# Side-chain requirements for a minibinder against Schistocerca proteasome assembly chaperone 4-like

A binder for an exposed β-sheet has to cover nonpolar side chains while accommodating the polar groups around them, which are costly to strip of water. Proteasome assembly chaperone 4-like from Schistocerca poses this problem with strands bearing aliphatic and aromatic residues, bordered by partly acidic loops. Here a 66-residue helical minibinder is varied against that site. All structures and binding effects described, however plausible, are computed predictions rather than measurements.

Target sequence, possibly one domain of the protein: MTSSVQTVTEVEPSVELLSFQEVLCEKLIIYQVLRLQDSIFIWIGSSENPAMEDLSLAIQTQYSDKPMETRILGVGNEDNSTTLANHIARKINQPAYVSMNVPFDRLLFPAIEKRLFEEIKQCPKKFNL

Starting binder: SVKAIVDKYFGSDGPNAIILRRFLAEYEGRKGKISESEKQEIVDFFRPMMSDEEVEKLRAVLNALN

Each variant is made from the current lead, initially the starting binder. Target residues are labelled as such, and all others belong to the binder.

## The face formed by helices 2 and 3

For the I18L-containing combination I18→L/E41→K/F46→V, predicted affinity falls relative to the current lead. K41 forms a salt bridge with target E16, but V46 loses the contact that phenylalanine makes with target M52, and position 18 stays marginal. Backbone hydrogen bonds from D44 and F45 to target Q32 also disappear. The new charge pair apparently does not offset these losses.

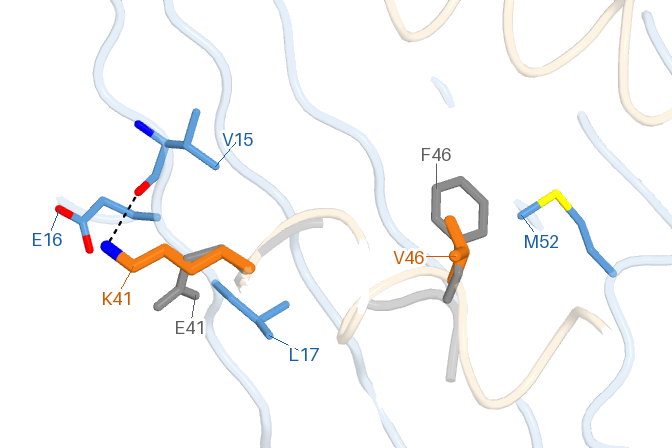
E41→K and F46→V, with old side chains in gray, new ones in orange, and target V15, E16, L17 and M52 in blue. Throughout, dashed lines are the polar contacts of just the one model drawn; a bond that most other predictions lack is treated as absent in the text.

On a first look, I19→K/F23→S/E26→R seems to hurt predicted binding badly. In the current lead, I19 rests against target M52, L55 and L73, while F23 covers target L34, L36 and F41. The variant cannot be placed reliably, plausibly because charged and small polar side chains are poor covers for this hydrophobic surface.

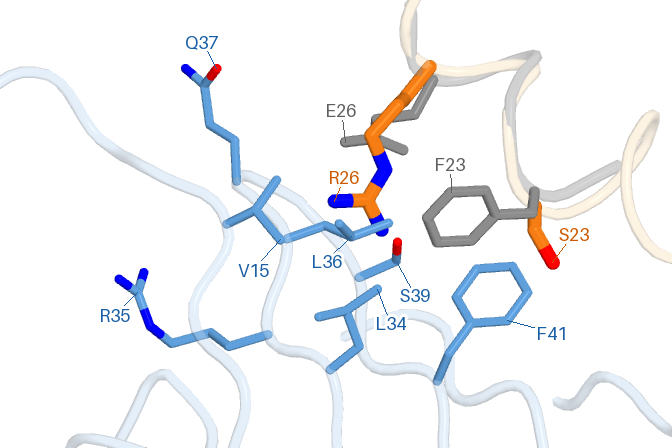
E26→R and F23→S overlaid on the earlier pose, with target L34, L36, S39 and F41.

For F45→Q, the computed verdict is far worse. F45 lies across target L17, Q32, V33, L34, F41 and W43, and with glutamine no dependable binding mode emerges. An amide probably cannot replace the broad nonpolar face of the ring.

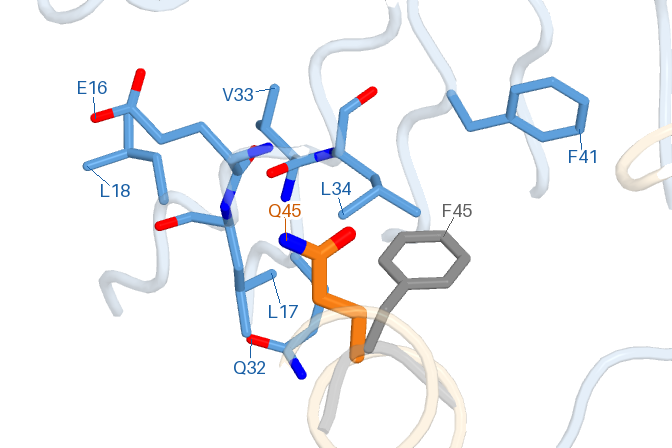
F45→Q overlaid on the earlier pose, with target L17, Q32, V33, L34 and F41.

The F45→M variant is expected to lose much of its affinity. Methionine preserves hydrophobicity, yet the binder's placement again becomes uncertain. This suggests that the site needs the size and rigid, flat shape of phenylalanine as well.

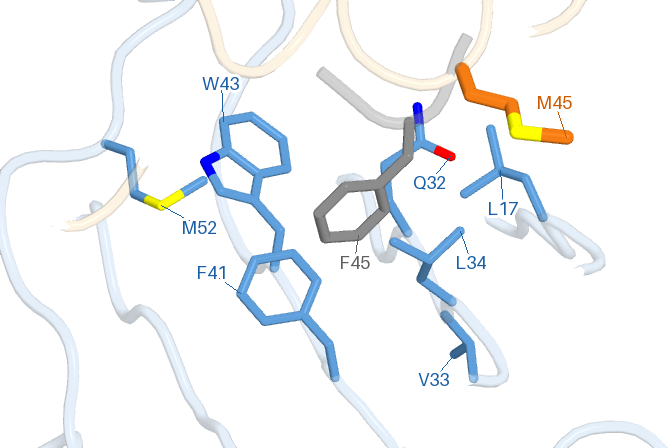
F45→M with target L17, Q32, L34, F41 and W43.

## The borders of the helical face

Next, R22→Y/E26→N/E38→K is examined, and modelled binding is diminished. The binder shifts, with Y22 contacting target L36 and Y97 where arginine meets target I72 and Y97. N26 moves to target V15, giving up a hydrogen bond to target S39, and K38 has no stable partner. F23 also leaves target F41. No single mutation can be held responsible.

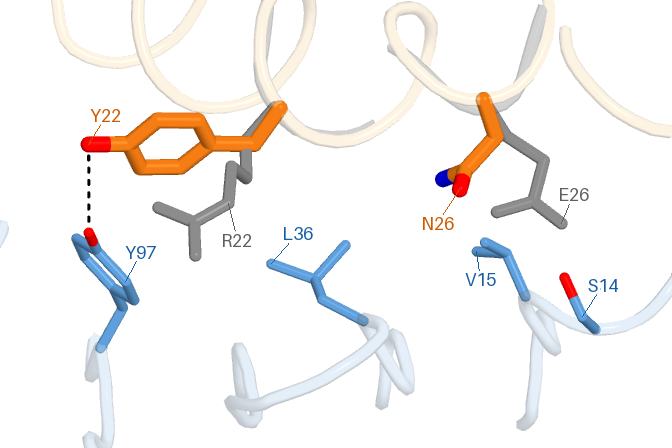
E26→N and R22→Y with target S14, V15, L36 and Y97, the old binder overlaid on the new pose.

In predicted binding, R22→G/D44→L/F45→H makes the binder inferior to the current lead. In a shifted pose, G22 trades side-chain packing for a backbone hydrogen bond with target Q37, and L44 makes no lasting contact. H45 still meets target L17, Q32 and L34 but misses target V33, F41 and W43. The penalty is milder than with glutamine or methionine, so a ring may partly substitute, although the accompanying mutations cloud the comparison.

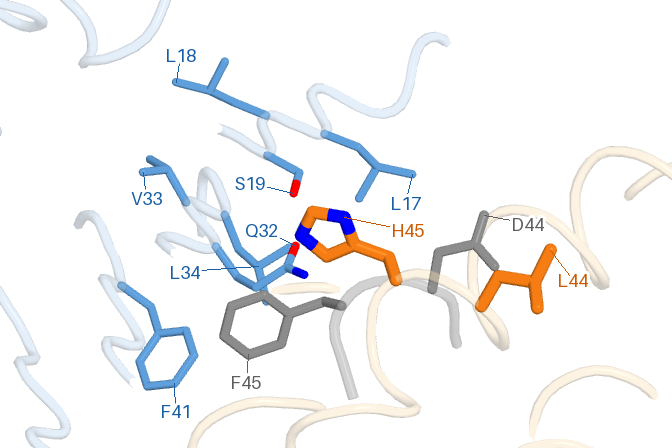
F45→H and D44→L with target L17, L18, Q32 and L34.

With E26→Q, computed affinity stays about level. Glutamine keeps the contact with target L36 and removes a like charge near target D38, but loses the hydrogen bond to target S39. These effects may cancel, and the starting binder remains the current lead.

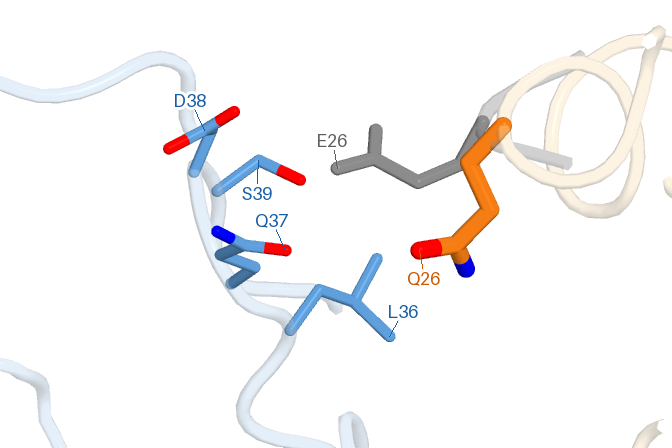
E26→Q with target L36, Q37, D38 and S39.

E38→A seems to help predicted binding greatly. Glutamate lies against target V15, whereas alanine meets target P13 as the binder repositions. P15 gains target M52 and I18 settles against target L55 and L73, while I19 leaves target M52 and L73. A small, helix-favoring side chain may let helix 3 approach the target loop without burying a charge. This variant becomes the current lead.

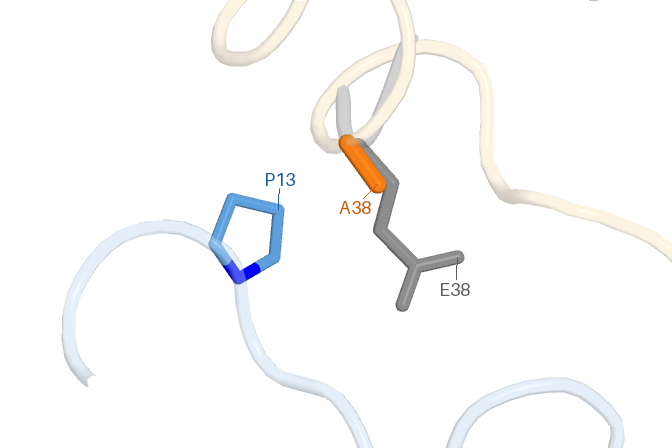
E38→A with target P13, the old binder overlaid on the new pose.

## The connecting loop and its neighbors

For E26→R/R30→L/K33→M, the predicted call is far worse. R26 exchanges a hydrogen bond to the backbone of target Q37 for contacts that include a salt bridge with target D38. Position 30 moves from target V11 to target P13, and M33 reaches target E12. The pose shifts, however, separating P15, I18 and I19 from target M52, L55 and Y97, respectively. Other packing forms in exchange, so the contacts do not readily explain so large a loss.

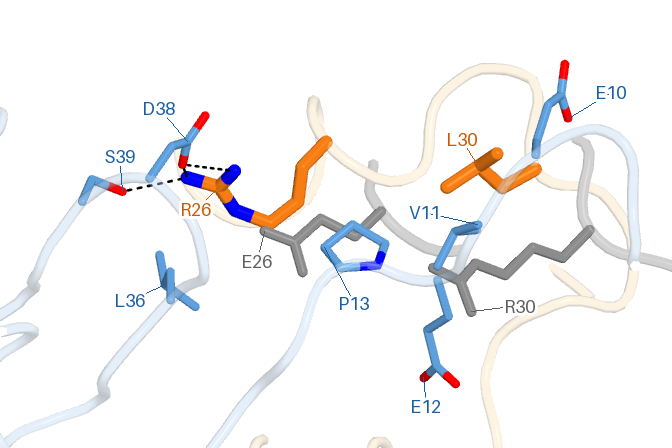
E26→R and R30→L with target V11, P13, L36, D38 and S39.

The E26→A/G32→L/E41→D variant is predicted to lose affinity sharply, and its bound arrangement is unresolved. Alanine cannot make the side-chain hydrogen bond of E26 to target Q37, and aspartate shortens a residue that rests on target P13. G32 has no persistent target contact, but replacing it could strain the loop. These possibilities cannot be separated.

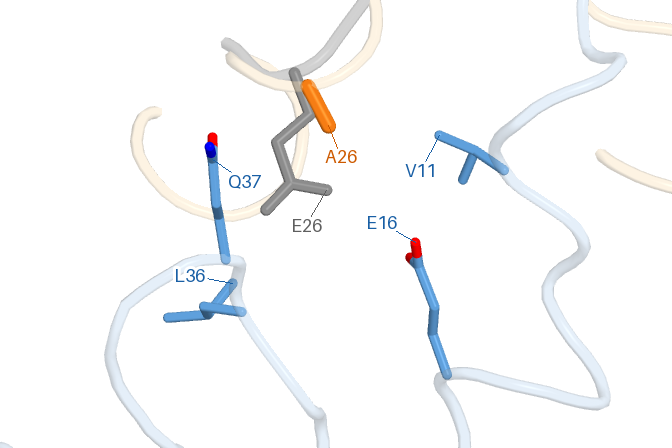
E26→A overlaid on the earlier pose, with target V11, E16, L36 and Q37.

## The patch around target M52

When M49→N is examined, modelled binding is strongly diminished. M49 nestles among target Q32, F41, W43 and M52, whereas the variant has no reliable placement. Asparagine is probably too short and polar for this largely nonpolar cluster.

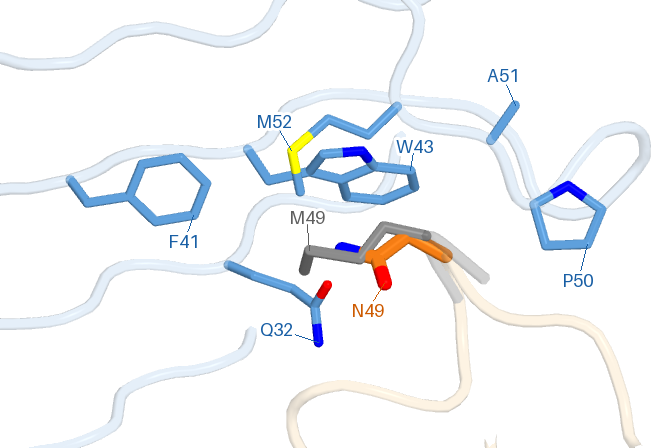
M49→N with target Q32, F41, W43 and M52.

P15→A/N16→P/V55→I is expected to make the binder superior to the current lead. A15 keeps target M52 and L55 but drops target E53, P16 stays on target M52, and I55 has no regular contact. Elsewhere, I19 and F46 engage target M52, and E41 meets target L17. Moving the proline may adjust the start of helix 2, though no mutation is tested alone. All three are carried forward with E38→A.

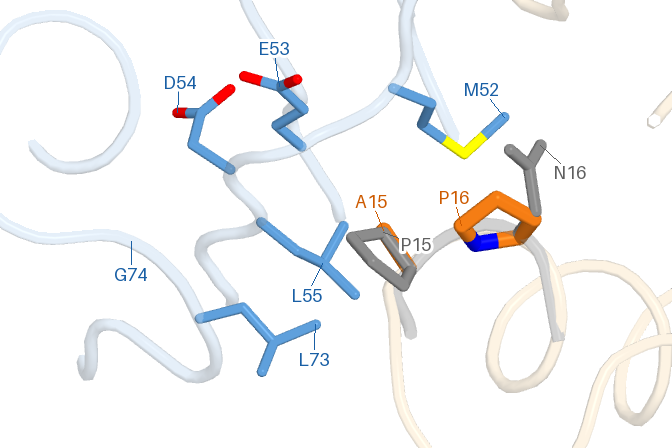
P15→A and N16→P with target M52, E53 and L55.

For I19→F, predicted affinity falls steeply. Isoleucine contacts target F41, M52, L55 and Y97, while phenylalanine retains only target F41 and M52. A15 also loses target L55. The larger ring seems to fit poorly despite being hydrophobic.

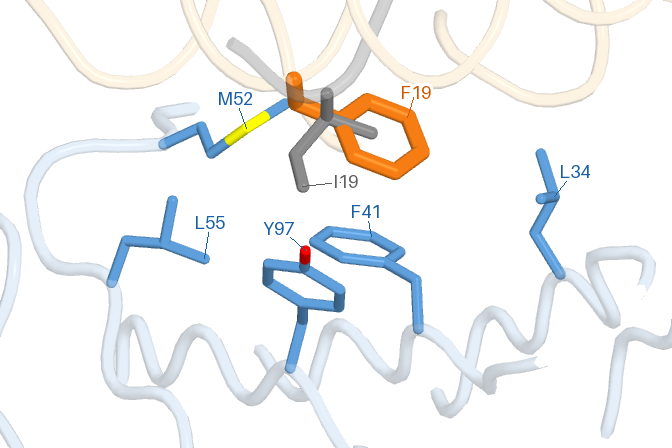
I19→F with target F41, M52, L55 and Y97.

## Helix 3 and the target's N-terminal segment

P16→L/Y27→F/F45→R appears to hurt computed binding severely. L16 remains on target M52, and position 27 moves from target P13 to target V11. R45 only grazes the surface that F45 covers, and I19 and F46 release target M52. Placing a charge at position 45 is a likely contributor, given the earlier single substitutions there.

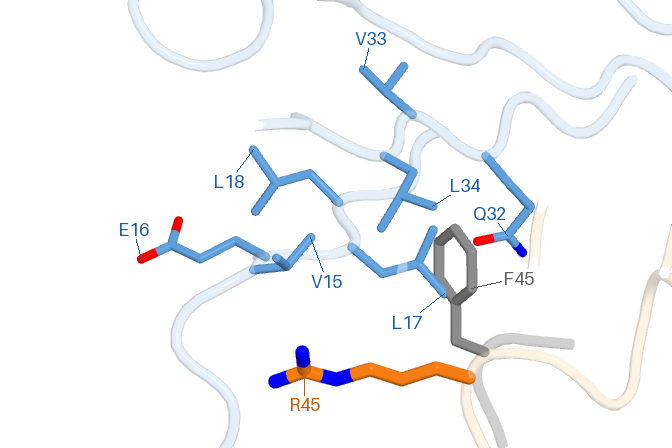
F45→R with target V15, E16, L17, Q32 and L34.

For S37→K, the prediction is no appreciable difference. Neither side chain engages the target consistently, which may explain the tolerance, although some contacts elsewhere lapse, including that of Y27 with target P13. The mutation is not retained.

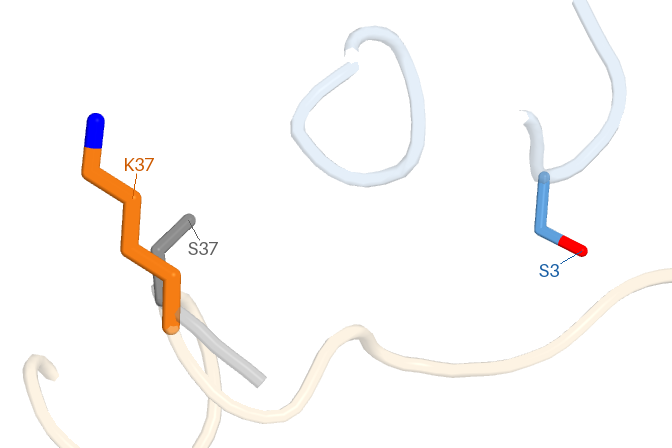
S37→K with target S3.

The K33→R/S35→T/F45→Q variant is expected to lose a great deal of affinity. Position 33 loses backbone hydrogen bonds with target T9 and V11, and position 35 leaves target E10. Q45 touches only target L34. Because F45→Q alone is very damaging in the starting binder, it may account for much of this result, and the current lead stands.

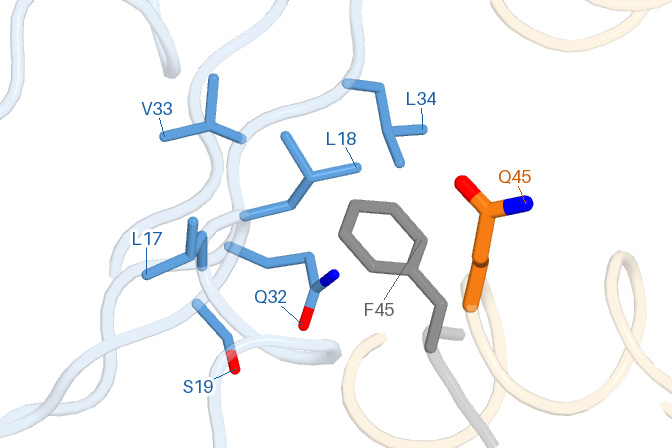
F45→Q with target L17, Q32, V33 and L34.

## The interface as a whole

The best design overall carries P15→A/N16→P/E38→A/V55→I. It is predicted to bind far better than the starting binder, with a confidently modelled interface.

Final binder: SVKAIVDKYFGSDGAPAIILRRFLAEYEGRKGKISESAKQEIVDFFRPMMSDEEIEKLRAVLNALN

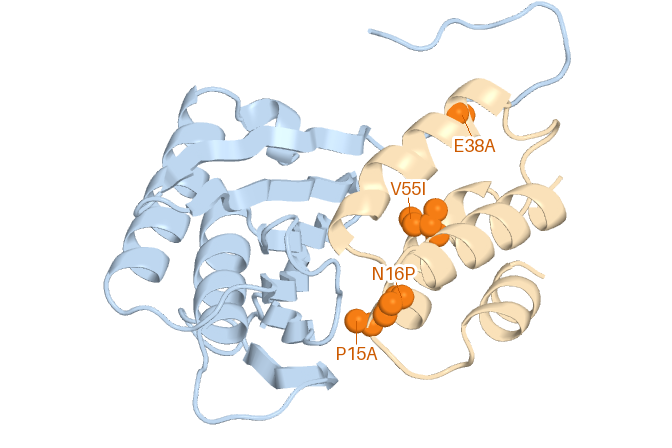
The final complex, with the target in pale blue, the binder in pale orange and side chains that differ from the start as orange spheres.

The predictions favor a closely fitted hydrophobic center. This means phenylalanine at 45 over target L17, Q32, V33 and L34, methionine at 49 against target F41, W43 and M52, and isoleucine at 19 reaching target L55 and Y97. F23 extends this surface over target L34 and L36, although it is changed only in combination.

At the edges, the predictions favor a small alanine at 38 beside target P13, and A15 and P16 beside target M52, introduced together with I55. In the final model, R22 pairs with target D38, while R30 and the backbone of K33 hydrogen-bond to the target's N-terminal loop.

The predictions disfavor polar replacements in the center, a flexible chain in place of the ring at 45, and aromatic bulk at 19. New salt bridges at the rim bring no predicted net gain in the variants that also disturb existing packing.